Interviewer: The starting design is an 84-residue minibinder against a UrcA family protein from Alphaproteobacteria.

Target sequence: MFRTLLASVAAVGFAGSAFAGTVFTAELESPVTKAEKIVAAKVLWNCEDTTCTAEMSRKTATVRTCKKVVKKIGKVSEFASASGALSAEELEVCNEAAK

Starting binder: SMIERIVEQLQALDWKNHKQKAAQLLRQLRDQMIIEFRDDPPADGRMFANAIFGYYKEVAVQRGAAELVPVADQAKDEFLASVQ

In silico complex, binder last:
Amino acid sequence: MFRTLLASVAAVGFAGSAFAGTVFTAELESPVTKAEKIVAAKVLWNCEDTTCTAEMSRKTATVRTCKKVVKKIGKVSEFASASGALSAEELEVCNEAAK
Amino acid sequence: SMIERIVEQLQALDWKNHKQKAAQLLRQLRDQMIIEFRDDPPADGRMFANAIFGYYKEVAVQRGAAELVPVADQAKDEFLASVQ
Repeated sequence: MFRTLLASVAAVGFAGSAFAGTVFTAELESPVTKAEKIVAAKVLWNCEDTTCTAEMSRKTATVRTCKKVVKKIGKVSEFASASGALSAEELEVCNEAAK
Repeated sequence: SMIERIVEQLQALDWKNHKQKAAQLLRQLRDQMIIEFRDDPPADGRMFANAIFGYYKEVAVQRGAAELVPVADQAKDEFLASVQ
């Protein structure tokens, strides 16, 4: 048995990220002016430059959720979770809600 | 939403010089979250409460109002009790 390989199977594998939430990513068409915390779709978004991320209990990116986000943060070029991304057609519908 | 309005006020507030208002807004945030998460899965509310009140504990320290950390913790705990 190998013992010393240091690929530690620490009980804290993913830095304690064994939680239920799913990460959502929104790529903005225009960057925020500084790093910001923004509330949209009943979650806290962390935005830096053009990338915003949040964690939700749902897994699937939907047009409905996207619309709630773009109303607050502006148009997006991508809206996705680990389970998939909105299509170009879905993004177009979503972005109609943006101001 | 009312949550977003409260957050905007907290963002703009000079916490060091308006600590009573900051505490009031944290409690209003708790109350409004109770209303808006009433029909959601409990996991959604718990995840948001941990994120938003965790953030405002950091803000309280960063903006010279560290005595408000217990206020943020209490608001979080009271919200979490309400959605259990």

How does it sit?

Designer: Every structure and every effect on binding here is computed, a model's judgment of the interface rather than a measurement. On the binder's helix 1, E4 and V7 rest against target V39, and E8 forms a salt bridge with target K72. Binder E36 and F37 on helix 2, with D40 in the following loop, gather around target K42. Helix 3 lays D44, M47, F48, A51, I52 and Y55 across the target's strands and neighboring loops. Each mutant is compared with the parent, the best design so far.

Interviewer: What happens with F48->H?

Designer: Binder F48 nestles against target V39, K42, V43 and L44. Histidine is predicted to bind far worse, and no reliable pose emerges. This largely hydrophobic patch probably suits a smaller, more polar ring poorly.

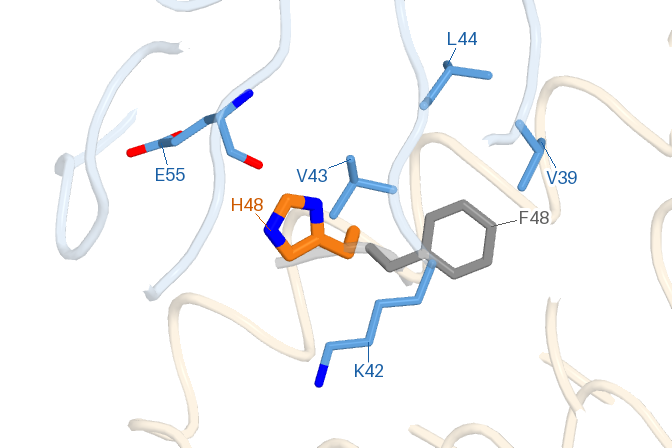
F48->H near target V39, K42, V43, L44 and E55, with the old side chain gray, the new one orange and target residues blue. Dashes in these pictures mark polar contacts in a single prediction; the text goes by what most predictions agree on, which may be fewer bonds.

Interviewer: And F37->E together with M47->Y?

Designer: Binder F37 leans on target K42, while M47 reaches target G21, E55, M56 and S57. The pair is predicted to destabilize the complex severely. The binder's placement becomes uncertain, and neither mutation can be blamed individually.

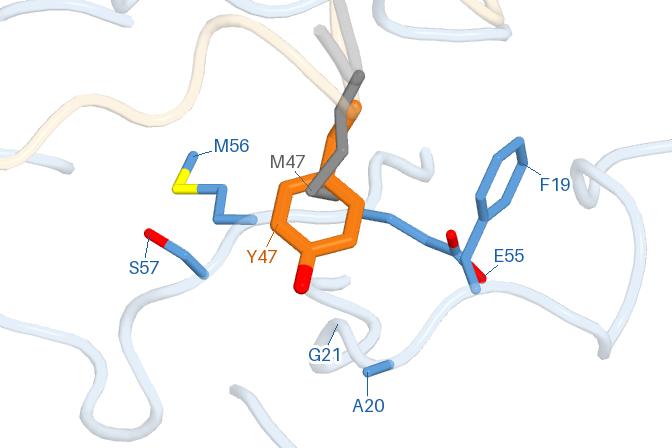
M47->Y near target G21, E55, M56 and S57.

Interviewer: What about E8->R?

Designer: Binder E8 pairs with target K72. With arginine, the design is predicted to bind much worse. There is no dependable pose, but replacing an attraction with two neighboring positive charges is a likely cause.

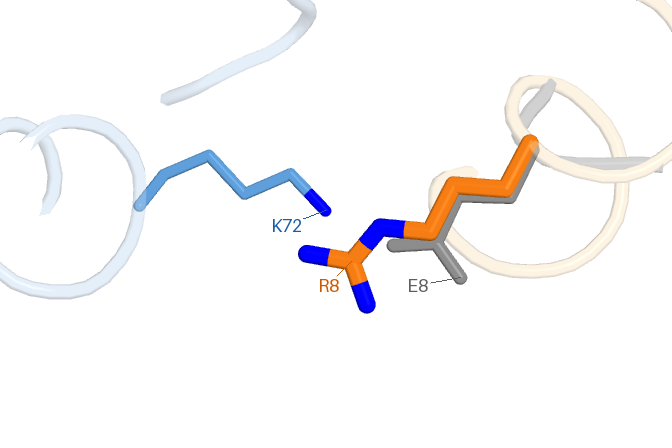
E8->R overlaid on the parent's pose, with target K72.

Interviewer: How does I3->L fare?

Designer: Binder I3, on helix 1, only grazes target V39. The mutant is predicted to bind far worse, with no settled placement. So marginal a contact does not explain the result.

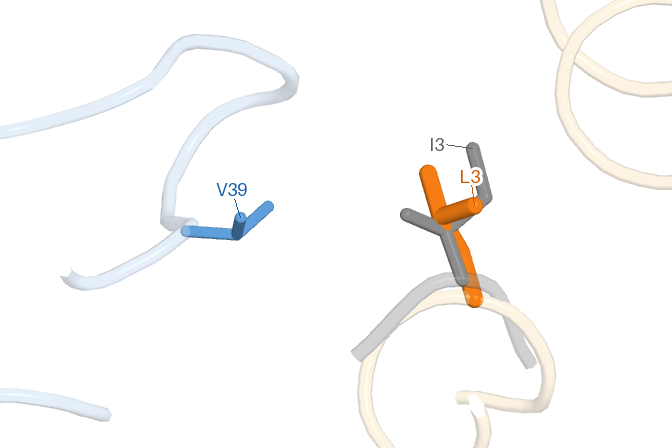
I3->L overlaid on the parent's pose, with target V39.

Interviewer: What does F37->H do?

Designer: It changes the binder ring lying against target K42, and is predicted to destabilize the complex greatly. The new contacts are uncertain. Phenylalanine may cover the lysine's hydrocarbon stem better than polar histidine can.

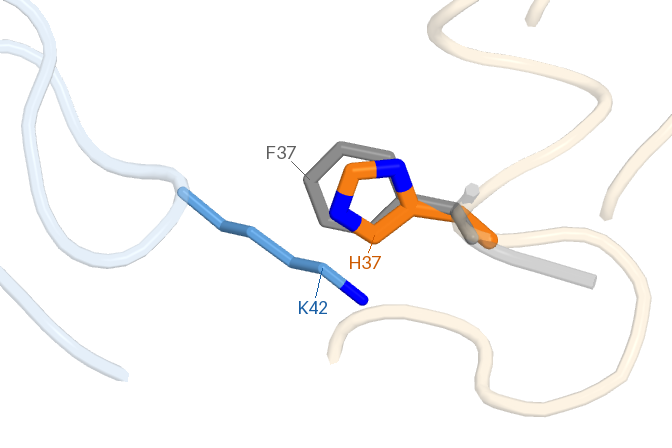
F37->H overlaid on the parent's pose, with target K42.

Interviewer: And D44->L?

Designer: Binder D44 makes a hydrogen bond to target S57. The leucine mutant is predicted to bind worse. L44 merely brushes target V43 and S57, and binder F48 loses contact with target L44. Leucine may be too bulky to settle at this edge.

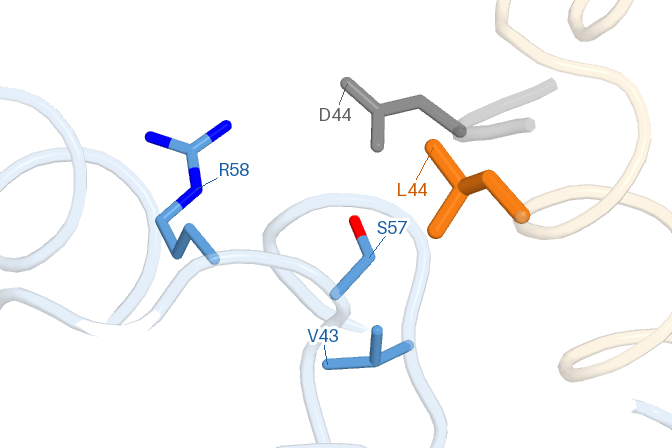
D44->L near target V43, S57 and R58.

Interviewer: What about D40->W, in the loop?

Designer: Binder D40 forms a salt bridge with target K42. Predicted binding is about the same with tryptophan. W40 lies against that lysine, binder E36 trades its backbone hydrogen bond to K42 for a salt bridge, and binder F48 leaves target L44. The gains plausibly offset the losses.

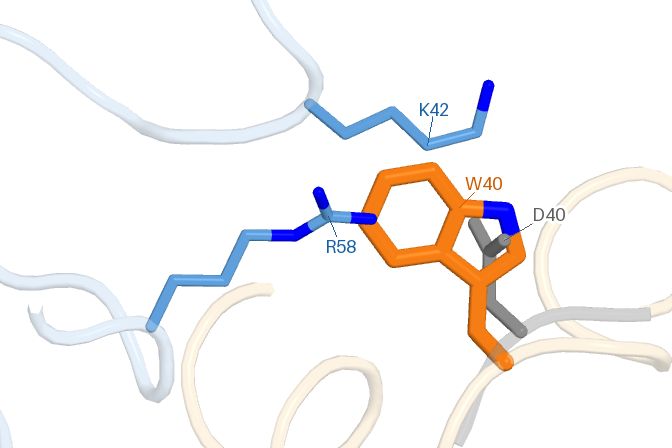
D40->W near target K42 and R58.

Interviewer: How do E4->K and F37->Y behave together?

Designer: Binder E4 touches target V39, and F37 touches target K42. This double mutant is predicted to bind far worse. It has no trustworthy pose, and this comparison alone cannot separate the two mutations.

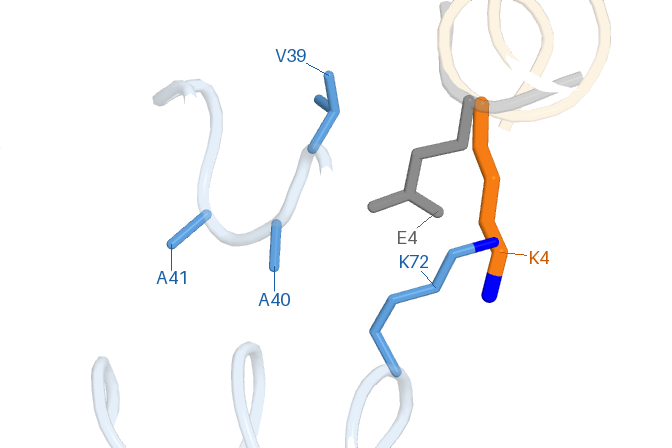
E4->K from the double mutant, overlaid on the parent's pose, with target V39, A40, A41 and K72.

Interviewer: And E4->K alone?

Designer: Changing just that glutamate beside target V39 is also predicted to destabilize the complex severely, again leaving the pose unresolved. Repulsion from nearby target K72 is a reasonable inference. Since E4->K suffices for the loss, the effect of F37->Y stays unknown.

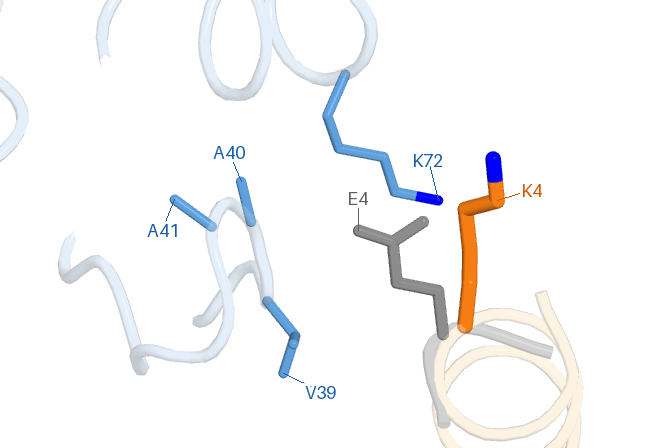
E4->K overlaid on the parent's pose, with target V39, A40, A41 and K72.

Interviewer: What happens with A51->S?

Designer: Binder A51 sits against target L44. On this parent, serine is predicted to bind much worse, and the binder finds no convincing position. A hydroxyl beside leucine could carry a cost, though no contacts are available to support that idea.

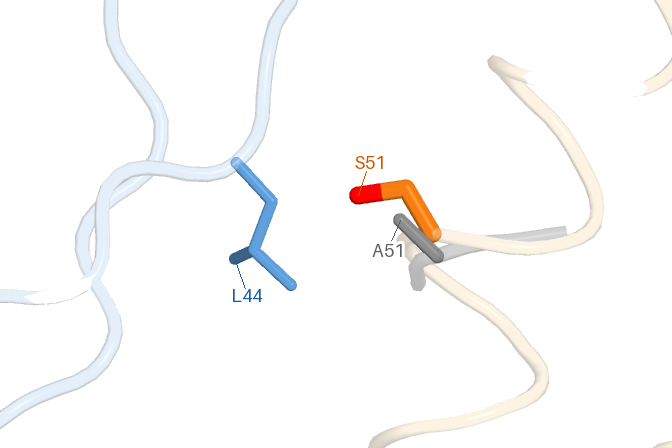
A51->S overlaid on the parent's pose, with target L44.

Interviewer: What about F37->V with Y55->D?

Designer: Binder F37 meets target K42, and binder Y55 meets target K37. Together the mutations are predicted to destabilize the complex greatly, with no clear pose. Both remove an aromatic ring from beside a lysine, and either loss could be responsible.

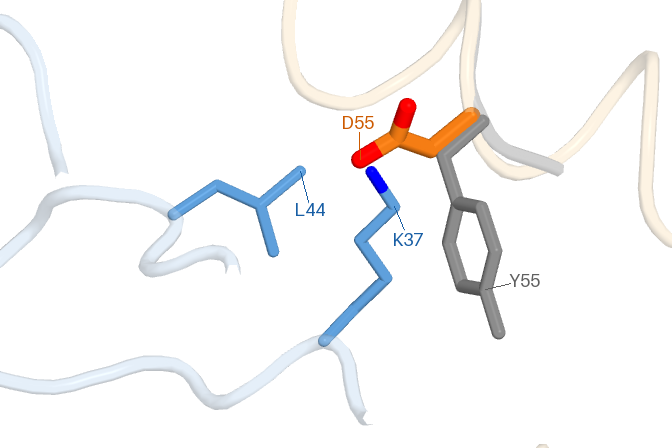
Y55->D overlaid on the parent's pose, with target K37 and L44.

Interviewer: And S82->T?

Designer: Binder S82, on helix 4, has no lasting contact with the target. Threonine there is predicted to bind far worse, and the placement becomes unreliable. The contacts offer no explanation.

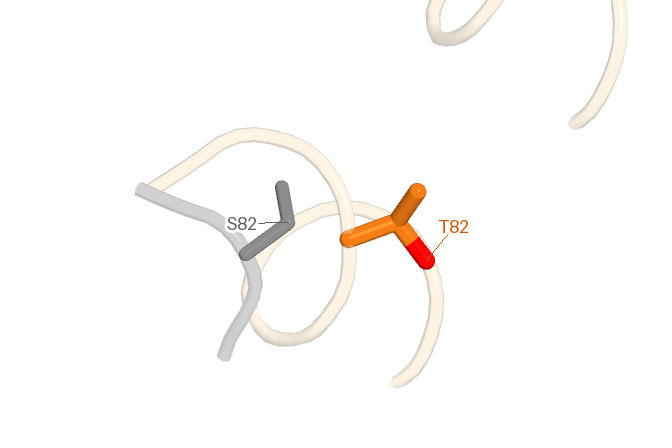
S82->T, with no target residue close enough to draw.

Interviewer: How does D44->A fare?

Designer: It removes the binder aspartate that hydrogen-bonds to target S57. The mutant is predicted to bind better and becomes the parent. A44 only skims S57, and binder F48 loses contact with target L44. Leucine gives up the same interactions with the opposite outcome, so this spot probably favors a side chain that is both small and uncharged.

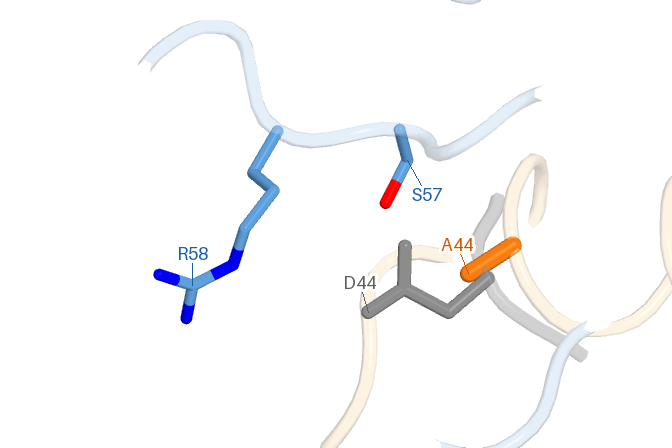
D44->A near target S57 and R58.

Interviewer: On that parent, what does A51->M do?

Designer: It lengthens the binder side chain facing target L44, and is predicted to destabilize the complex. M51 makes only glancing contact with target L44 and E55, suggesting that a long side chain cannot tuck in where alanine does.

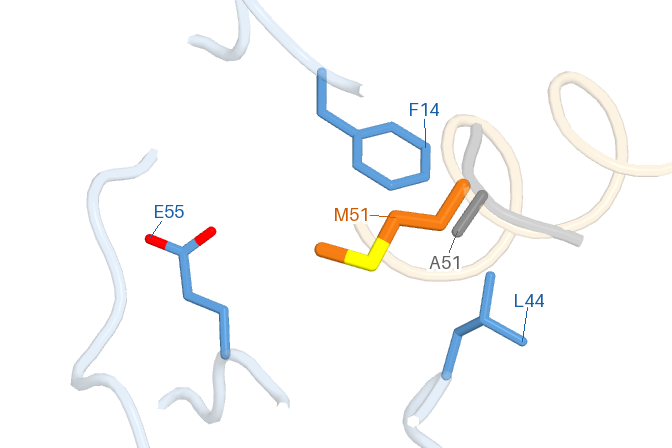
A51->M near target F14, L44 and E55.

Interviewer: And D40->A?

Designer: Binder D40 still pairs with target K42. With alanine, the design is predicted to bind far worse. A40 keeps no persistent target contact, although binder Y55 gains one with target L44. Tryptophan reaches K42 and is tolerated on the earlier parent, so engaging that lysine may matter more than carrying a charge.

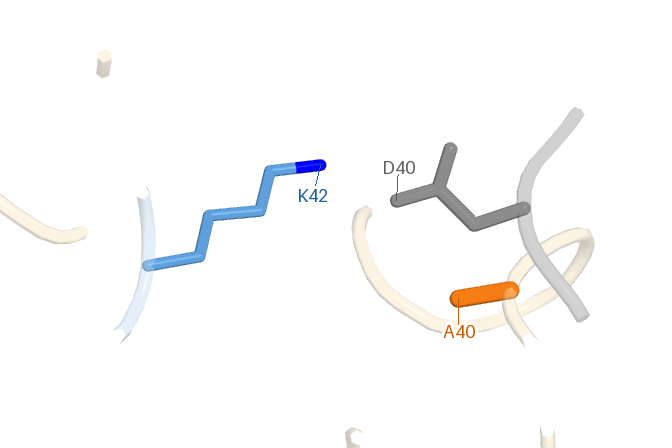
D40->A near target K42.

Interviewer: What about F48->D?

Designer: In this parent, binder F48 covers target V39, K42 and V43. Aspartate is predicted to destabilize the complex severely, leaving no credible pose. Losing the hydrophobic ring is the likely cause, perhaps compounded by the cost of burying a charge beside valines.

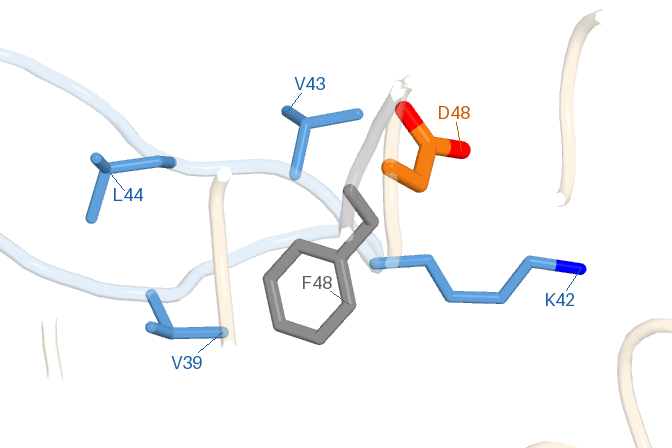
F48->D near target V39, K42, V43 and L44.

Interviewer: How does E4->D compare?

Designer: Binder E4 rests on target V39. Shortening it leaves predicted binding essentially unchanged, so the parent stays. D4 forms a salt bridge with target K72 while binder E8 loses its own, and binder Y55 picks up target L44. One acid apparently stands in for the other.

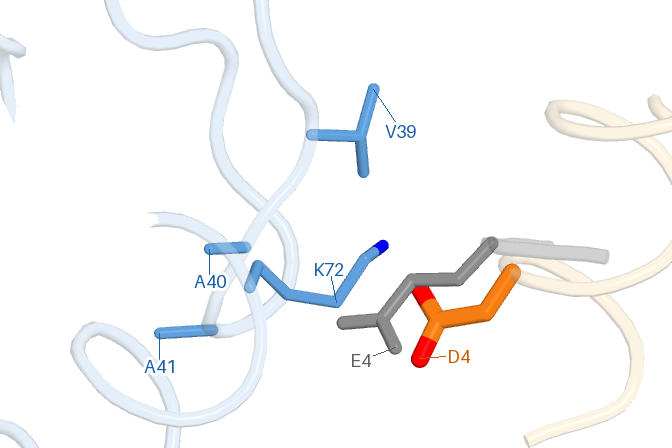
E4->D near target V39, A40, A41 and K72.

Interviewer: What happens with I34->K and A51->S together?

Designer: Binder I34, on helix 2, makes no consistent target contact, while A51 lies against target L44. The pair is predicted to stabilize the complex, and both mutations carry forward. K34 likewise stays off the target, S51 keeps the L44 contact, and binder Y55 now reaches L44 too.

That Y55 contact also appears in mutants with no predicted gain, so it is not a sufficient explanation. Serine's earlier loss comes without K34 or A44, which suggests that its effect depends on context. Neither mutation in this pair can take the credit alone.

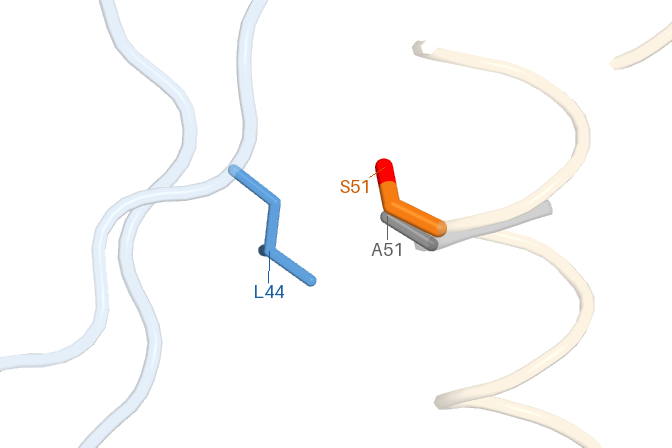
A51->S from the double mutant, near target L44.

Interviewer: And V7->I with S51->N?

Designer: Binder V7 touches target V39, and S51 touches target L44. This mutant is predicted to bind much worse. I7 and N51 keep the same partners, so the contacts do not reveal why. Both are larger, and crowding at either site is possible.

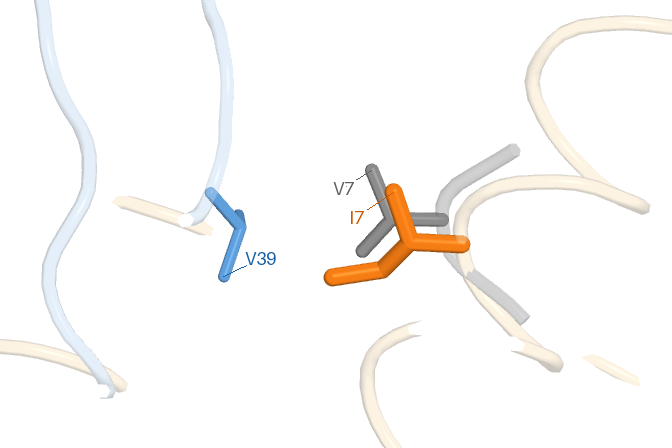
V7->I near target V39.

Interviewer: Which design comes out best overall?

Designer: The one carrying I34->K, D44->A and A51->S. It is predicted to bind far better than the starting design, and its interface is modelled with confidence.

Final binder: SMIERIVEQLQALDWKNHKQKAAQLLRQLRDQMKIEFRDDPPAAGRMFANSIFGYYKEVAVQRGAAELVPVADQAKDEFLASVQ

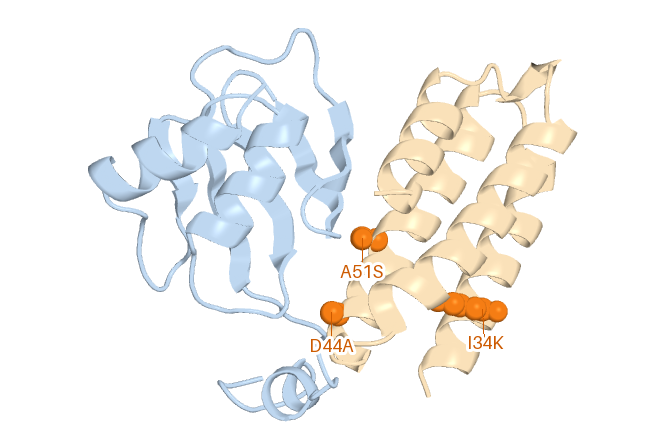
The whole final complex, with the target pale blue, the binder pale orange and side chains that differ from the start as orange spheres.

Interviewer: What does this target want from a binder?

Designer: The predictions favor a hydrophobic center, with binder F48 on target V39, K42 and V43. Around it, binder V7 meets target V39, M47 spans target G21 and E55 through S57, and Y55 covers target K37 and L44, although none of those three is mutated alone.

They also favor partners for the target's lysines. Target K72 suits acids at binder positions 4 and 8. Target K42 suits phenylalanine at binder position 37 and a side chain at 40 that reaches it, alongside binder E36. Small residues do best at binder positions 44 and 51: alanine at 44, and alanine or serine at 51, with serine favored only in the company of K34 and A44.

The predictions argue against positive charge at binder positions 4 and 8, polar replacements for F37 or F48, trimming D40 to alanine, and added bulk at 44 or 51. Even conservative mutations at the fringe or away from the interface, such as I3->L and S82->T, can bring large predicted losses.